Editing a nanobody against barstar

The target, barstar from Glycomycetaceae: MIDLDAMDEREFIAFVGRRPGMFTGRVTYDAVTSFLTGYARGAARNGGHGLDGLREWLLQRLGHGSPLGWPGIVLQLTFPDAEQLPTEFTPAQQETALRTLFDLLDAFLAERAATPD

The starting nanobody: QVQLQESGGGLVQAGGSLRLSCTVSGRIDSDYVLGWFRQAAGKGREFVAAMLWDEDVTYHTDSVKGRFTISKDSAKNTMYLQMNSLKPEDTAVYYCAHGSADGIPTLSENYDNWGQGTQVTVSS

In silico complex, binder last:
Amino acid sequence: MIDLDAMDEREFIAFVGRRPGMFTGRVTYDAVTSFLTGYARGAARNGGHGLDGLREWLLQRLGHGSPLGWPGIVLQLTFPDAEQLPTEFTPAQQETALRTLFDLLDAFLAERAATPD
Amino acid sequence: QVQLQESGGGLVQAGGSLRLSCTVSGRIDSDYVLGWFRQAAGKGREFVAAMLWDEDVTYHTDSVKGRFTISKDSAKNTMYLQMNSLKPEDTAVYYCAHGSADGIPTLSENYDNWGQGTQVTVSS
């Protein structure tokens, strides 16, 4: 038995990706990124790392600047040919955005763990 | 239909222990959650603990964390709640419930099937 509250950050984020409905009820990009934003702020206020460095890491992958916060940059990476980012998502866009999000988060957390400051 | 049968309730002195069982039968889909809820006399039903059956992930409400432990016997389709260091405040009817692994496990409305309940009484 694995206690949810004992998971490390990478395990926890991977679990959120497999079971987002457990945390938000509604499985949408907006609901999930809002949950993760709150999680990250809570972790930072309590001495943890949260998602520190994520935005900068995403900008390097984007290859140019962006005025958006990290949830918007993930959408820029998800829909690189879009003239405008979606404000309302089809079910396929929700799935693609959420899959891309959690793939990027896992890669970020793995890289951060390999090169701690 | 999924059917749930609780057992193991009883009368115990404060500081004592009990183990509740919840046996699941009927048609069982994969990727489900089993939850424990309790209802004290004159109060609403409250969340105690939950387990994602296939992933072995557990979560406990703060007031029972460290005192109550969920386990399972997969061969018997049975979930257990080991209750240690029992307090009079733990007195309630305990229900097990079955629901989707894609819903918030602390919300009773996310559970589709409920047992009949088993009484736990903790005397001082």
């Amino acid at each position: 038995m694995i206690d949810l509250d004992a998971m490390d950050e990478r395990e926890f984020i991977a679990f959120v990706g497999r079971r987002p409905g457990m945390f938000t009820g509604r499985v949408t990009y907006d609901a999930v990124t809002s949950f993760l934003t709150g999680y990250a702020r809570g972790a930072a206020r309590n001495g943890g790392h949260g998602l520190d460095g994520l935005r900068e890491w995403l900008l390097q992958r984007l290859g140019h600047g962006s005025p958006l916060g990290w949830p918007g940059i993930v959408l820029q990476l998800t829909f690189p040919d879009a003239e405008q980012l979606p404000t309302e998502f089809t079910p396929a866009q929700q799935e693609t955005a959420l899959r891309t999000l959690f793939d990027l988060l896992d890669a970020f957390l793995a890289e951060r763990a390999a090169t701690p400051d | 239909q999924v059917q749930l049968q609780e057992s193991g309730g009883g009368l115990v002195q404060a500081g004592g222990s009990l183990r509740l069982s919840c046996t699941v039968s009927g048609r069982i889909d994969s990727d489900y959650v089993l939850g424990w809820f309790r209802q004290a006399a004159g109060k609403g039903r409250e969340f105690v603990a939950a387990m994602l059956w296939d992933e072995d992930v557990t979560y406990h409400t703060d007031s029972v964390k460290g005192r109550f432990t969920i386990s399972k016997d997969s061969a018997k389709n049975t979930m257990y709640l080991q209750m240690n260091s029992l307090k009079p405040e733990d007195t309630a009817v305990y229900y097990c419930a079955h629901g989707s692994a894609d819903g918030i496990p602390t919300l009773s409305e996310n559970y589709d099937n409920w047992g009949q309940g088993t009484q736990v009484t903790v005397s001082s």

The site spans target residues Met1 to Gly25. The nanobody's CDR2 pairs backbones with Ile2 and Leu4 and covers a greasy patch of Leu4, Met7, Phe15 and Met22. Acidic residues from all three CDRs meet target Arg19, and framework Lys65 pairs with target Asp5. Numbering is sequential along each chain, not by antibody convention; residues named up to 25 are the target's, and higher ones the nanobody's.

All structures and binding changes here are computed predictions, unconfirmed by measurement. Each mutant is compared with the parent sequence, the best design so far.

What does p.Thr58Ser/p.Gly103Gln do? In CDR2, Thr58 rests on target Met1 and pairs backbones with Ile2 and Leu4; in CDR3, Gly103 grazes Gly21 and Met22.

Result: The mutant ranks higher and becomes the parent sequence. Both positions keep their contacts, leaving the gain unexplained.

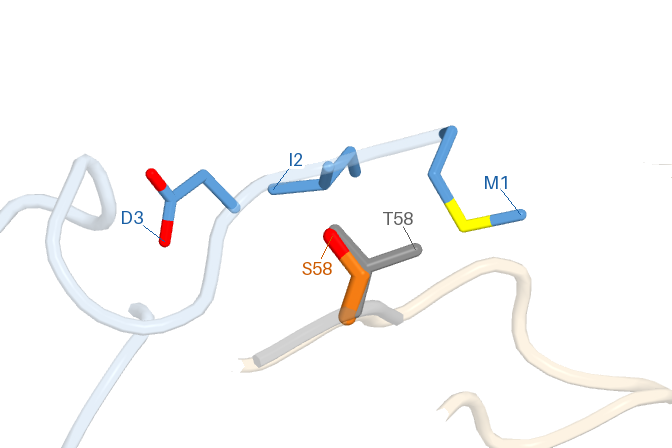
Edit p.Thr58Ser by target Met1, Ile2 and Asp3, with the old side chain gray, the new orange and the target blue. Throughout, dashed lines are the polar contacts of just the one model drawn; the text counts only contacts that most of the models share.

How does p.Ile28Thr/p.Glu55Asp/p.Ala101Pro/p.Ile104Pro fare? Ile28 in CDR1 has no steady contact, Glu55 forms salt bridges with target Arg18 and Arg19, Ala101 touches Arg19, and Ile104 touches Thr24 and Gly25.

Result: It ranks higher, and all four edits join the parent sequence. The shorter Asp55 gives up Arg18 but keeps the Arg19 bridge and packs against Phe15 and Arg19. Pro101 retains Arg19, Pro104 retains Gly25, and framework Lys72 reaches Met1. Closer packing or a proline-stiffened CDR3 may help.

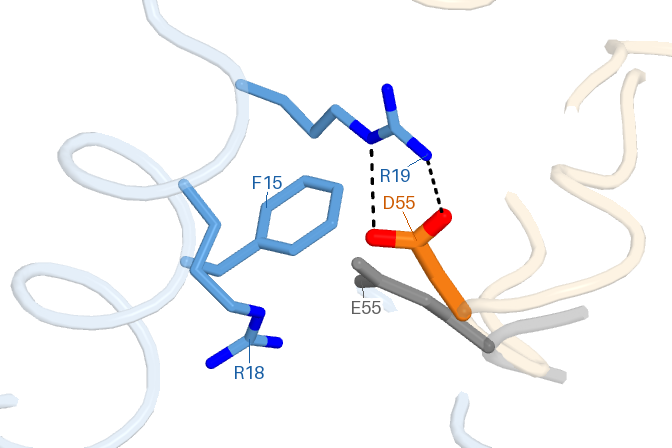
Edit p.Glu55Asp by target Phe15, Arg18 and Arg19.

What follows from p.Asp102Leu/p.Pro104Leu? Asp102 bridges to target Arg19, and Pro104 sits on Gly25.

Result: The mutant ranks far lower and is dropped. Leu102 only brushes the target, while Leu104 shifts to Met22 and Phe23. The new hydrophobic contact probably cannot replace the charge pair.

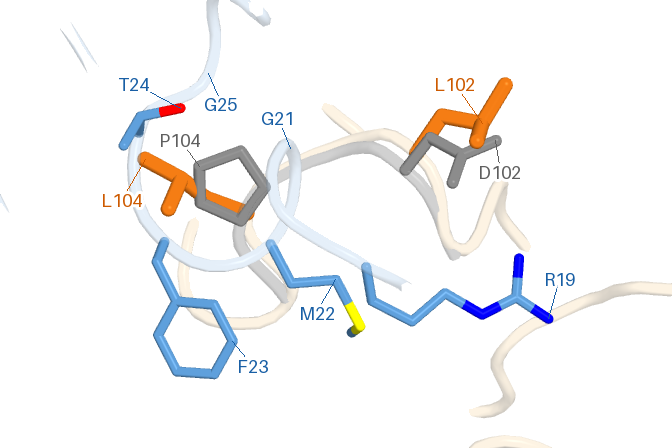
Edits p.Asp102Leu/p.Pro104Leu by target Arg19 and Gly21 through Gly25.

What about p.Asp56Val/p.Val57Met/p.Asp102Leu/p.Gln103Phe? Asp56 hydrogen-bonds to the backbone at target Met1 and Ile2, Val57 contacts Leu4, Met7 and Phe15, Asp102 pairs with Arg19, and Gln103 skims the surface.

Result: This ranks far lower, with no reliable binding pose. Removing two acids while lengthening residue 57 may disturb both loops.

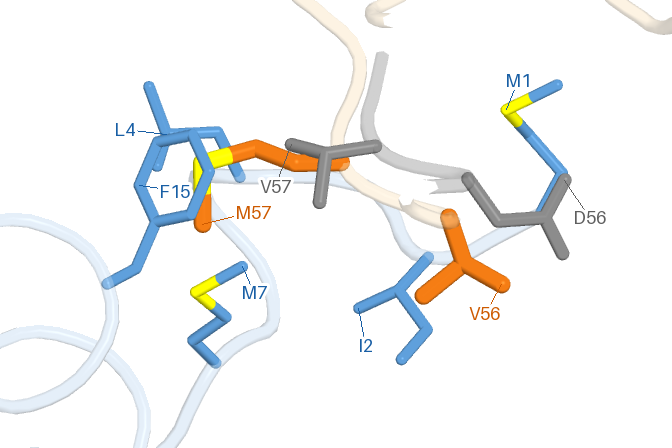
Edits p.Asp56Val/p.Val57Met, overlaid on the parent's pose, by target Met1, Ile2, Leu4, Met7 and Phe15.

Where does p.Leu52Phe/p.Val57Ile/p.Ser58Gly/p.Pro101Arg land? Leu52 lies against target Phe15, Arg19 and Met22, Val57 against the greasy patch, Ser58 against Met1 and Pro101 against Arg19.

Result: Far lower than the parent sequence. Ile57 keeps its partners, but Gly58 loses Met1, Phe52 and Arg101 lose Arg19, and the Asp102 salt bridge breaks. Placing a positive charge near Arg19 may contribute.

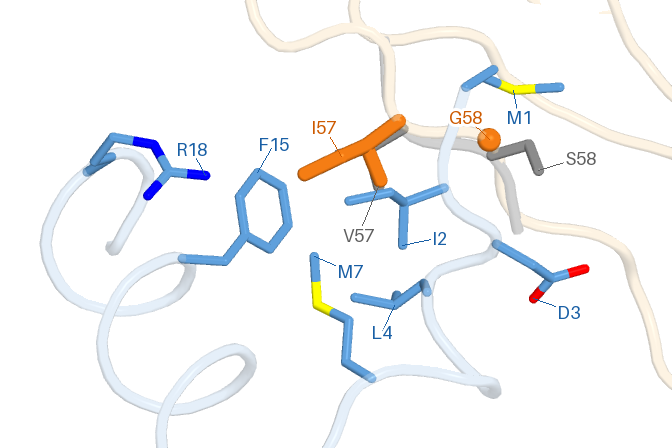
Edits p.Val57Ile/p.Ser58Gly by target Met1 through Leu4, Met7, Phe15 and Arg18.

How does p.Ser30Asp/p.Tyr32Phe/p.Gln103Lys/p.Thr106Trp compare? Of the old residues, only Gln103 touches the target, lightly, at Gly21, Met22 and Gly25.

Result: The rank is about the same, and the parent sequence stays. Trp106 adds packing on Met22 without net benefit; these positions seem peripheral.

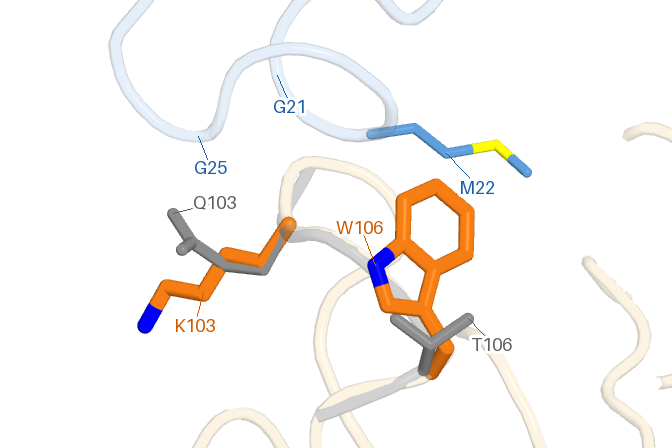
Edits p.Gln103Lys/p.Thr106Trp by target Gly21, Met22 and Gly25.

What happens with p.Asp31Thr/p.Met51Arg/p.Leu52Val/p.Pro104Val? Asp31 bridges to target Arg19, Met51 touches Met1, Leu52 spans Phe15, Arg19 and Met22, and Pro104 covers Gly25.

Result: The mutant ranks far lower and finds no dependable pose. Shortening residue 52 and charging residue 51 could both spoil CDR2 packing.

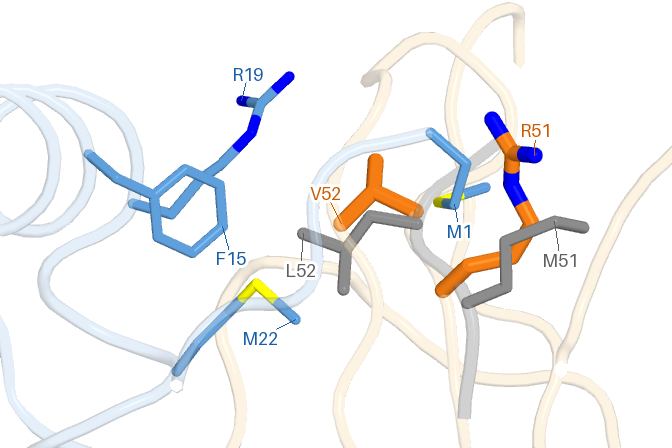
Edits p.Met51Arg/p.Leu52Val by target Met1, Phe15, Arg19 and Met22.

What does p.Leu52Met/p.Asp55Val/p.Tyr59Arg/p.Pro105Phe do? Leu52 and Asp55 both contact target Phe15 and Arg19, Tyr59 lies on Leu4 and Asp5, and Pro105, like Leu52, meets Met22.

Result: It ranks far lower. Arg59 gains a salt bridge to Asp5 and Phe105 reaches Leu4, but Met52 and Val55 both let go of Arg19, which probably outweighs those gains.

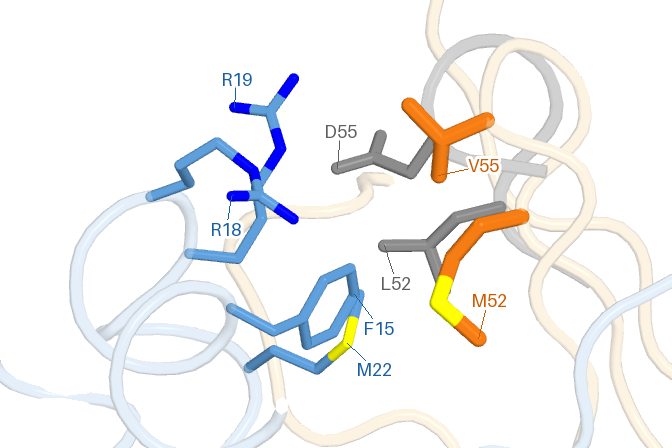
Edits p.Leu52Met/p.Asp55Val by target Phe15, Arg18, Arg19 and Met22.

How does p.Asp56Glu/p.Tyr59Gln/p.Pro101Thr/p.Pro105Arg fare? The old residues contact, respectively, target Met1 and Ile2, Leu4 and Asp5, Arg19, and Met22.

Result: This mutant ranks far lower. Glu56 loses the Met1 hydrogen bond, Gln59 loses Asp5 and Arg105 leaves Met22. Thr101 hydrogen-bonds to Arg19, but the Asp102 bridge disappears, suggesting a displaced CDR3.

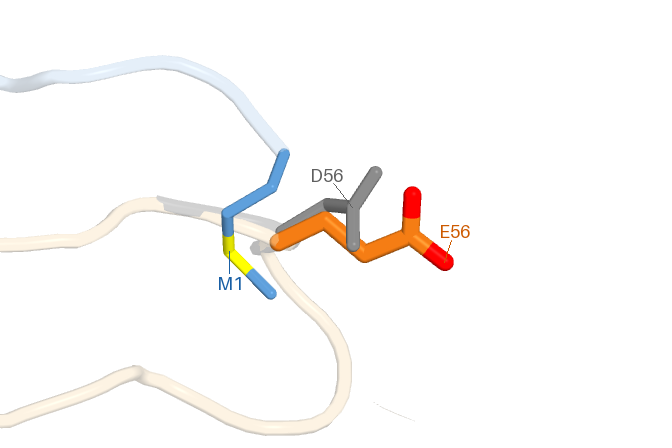
Edit p.Asp56Glu by target Met1.

What about p.Asp55Glu/p.Gln103Gly, which restores two starting residues? Asp55 holds target Phe15 and Arg19, while Gln103 makes only glancing contact.

Result: It ranks lower. Glu55 regains the Arg18 bridge but stops packing on Phe15 and Arg19. A snug fit may matter more than another charge pair, though Gly103 could share responsibility.

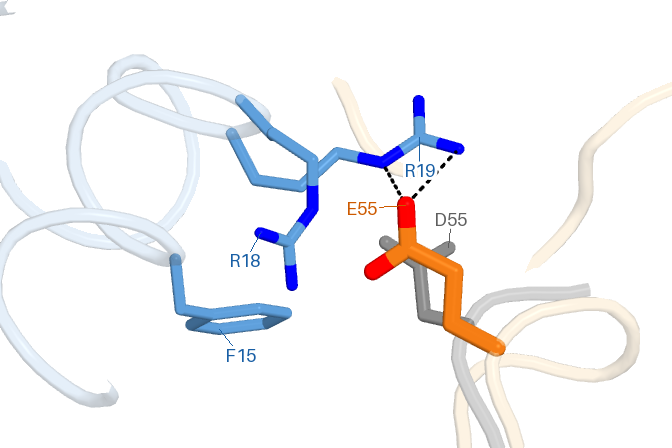
Edit p.Asp55Glu by target Phe15, Arg18 and Arg19.

Where does p.Asp56Glu/p.Pro105Leu land? Asp56 engages target Met1 and Ile2, and Pro105 rests on Met22.

Result: About level with the parent sequence, which is retained. Leu105 still covers Met22, and Glu56 keeps the Ile2 backbone pairing without the Met1 hydrogen bond. Glu56 alone therefore seems unlikely to explain the earlier fall.

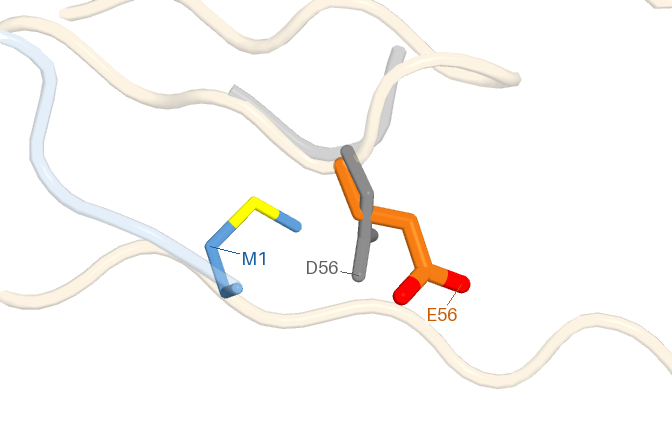
Edit p.Asp56Glu by target Met1.

What follows from p.Ser30Asp/p.Asp54Val/p.Ser100Asp/p.Gln103Arg? Gln103 skims target Gly21, Met22 and Gly25; the others have no lasting contact.

Result: The rank hardly moves, so the edits are not kept. Contacts are unchanged, and the added acids find no steady partner.

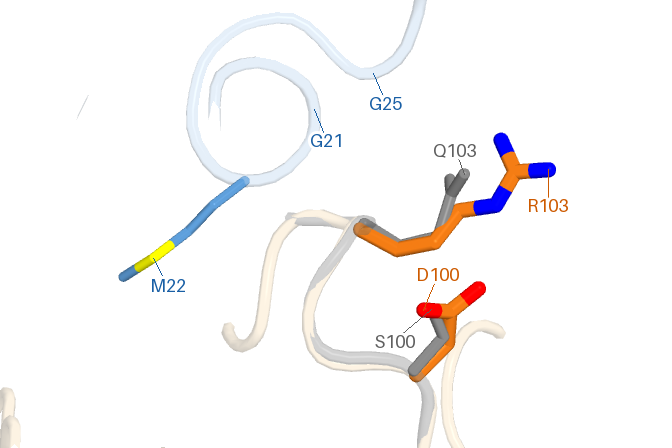
Edits p.Ser100Asp/p.Gln103Arg by target Gly21, Met22 and Gly25.

How does p.Asp55Pro/p.Tyr59Arg compare? Asp55 contacts target Phe15 and Arg19, and Tyr59 covers Leu4 and Asp5.

Result: It ranks far lower, and its pose is uncertain. Proline removes the acid and may distort CDR2, although losing the tyrosine ring could also matter.

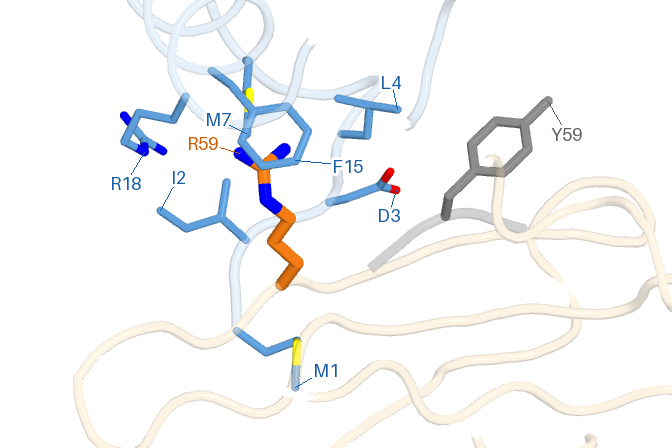
Edit p.Tyr59Arg, overlaid on the parent's pose, by target Met1 through Leu4, Met7, Phe15 and Arg18.

What happens with p.Asp31Ala/p.Ser58Trp? Asp31 bridges to target Arg19; Ser58 touches Met1 and pairs backbones with Ile2 and Leu4.

Result: The mutant ranks about equally, leaving the parent sequence in place. Trp58 keeps the pairing and spreads over Met1, Ile2 and Asp3, while Ala31 loses the bridge and Tyr59 and Lys65 release Asp5. Either those contacts are dispensable or the new packing offsets them.

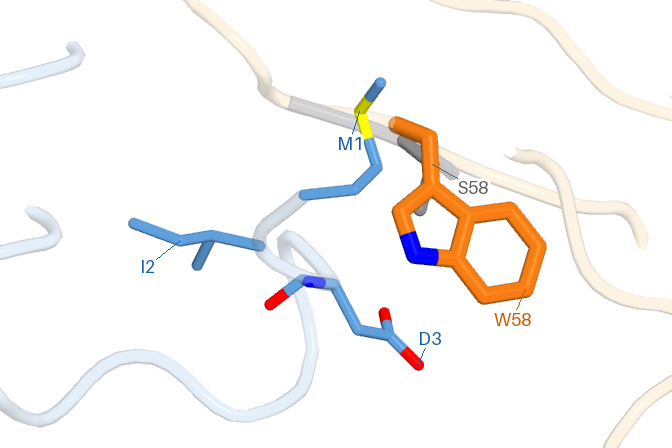
Edit p.Ser58Trp by target Met1, Ile2 and Asp3.

What does p.Leu52Pro/p.Asp102Tyr do? Leu52 contacts target Phe15, Arg19 and Met22, and Asp102 pairs with Arg19.

Result: It ranks far lower. Pro52 keeps the same neighbours, but Tyr102 only grazes Gly21, Met22 and Gly25. The missing salt bridge is a likely cause, with backbone strain from proline also possible.

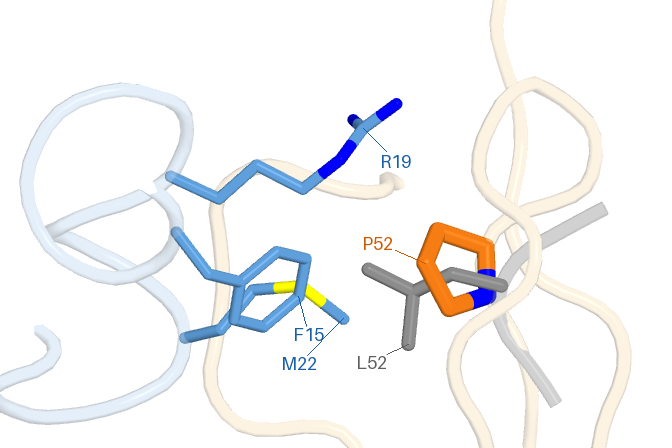
Edit p.Leu52Pro by target Phe15, Arg19 and Met22.

The best design is the second mutant, carrying p.Ile28Thr/p.Glu55Asp/p.Thr58Ser/p.Ala101Pro/p.Gly103Gln/p.Ile104Pro. It ranks far higher than the start, with a confidently predicted interface.

Its sequence: QVQLQESGGGLVQAGGSLRLSCTVSGRTDSDYVLGWFRQAAGKGREFVAAMLWDDDVSYHTDSVKGRFTISKDSAKNTMYLQMNSLKPEDTAVYYCAHGSPDQPPTLSENYDNWGQGTQVTVSS

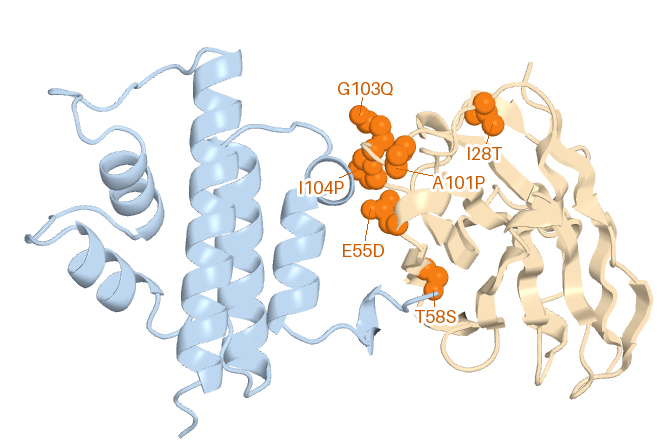
The final complex, with the target pale blue, the nanobody pale orange and side chains that differ from the start as orange spheres.

The predictions favor acids around target Arg19: a short Asp55 that also packs on Phe15, and Asp102, whose salt bridge is missing only in mutants that rank far lower. They favor Leu52 and Val57 on the greasy patch, Tyr59 over Leu4, and CDR2 backbone pairing with Ile2 and Leu4. In CDR3, they favor keeping Pro101 and Pro104, with a nonpolar residue such as proline or leucine at 105 against Met22. Positions 30, 32, 54, 100, 103 and 106 appear tolerant.

Because edits come in groups, no single residue's role is isolated. Still, the predictions argue against neutralizing Asp55 or Asp102, replacing Leu52, or trading the hold on Arg19 for extra contacts at the rim.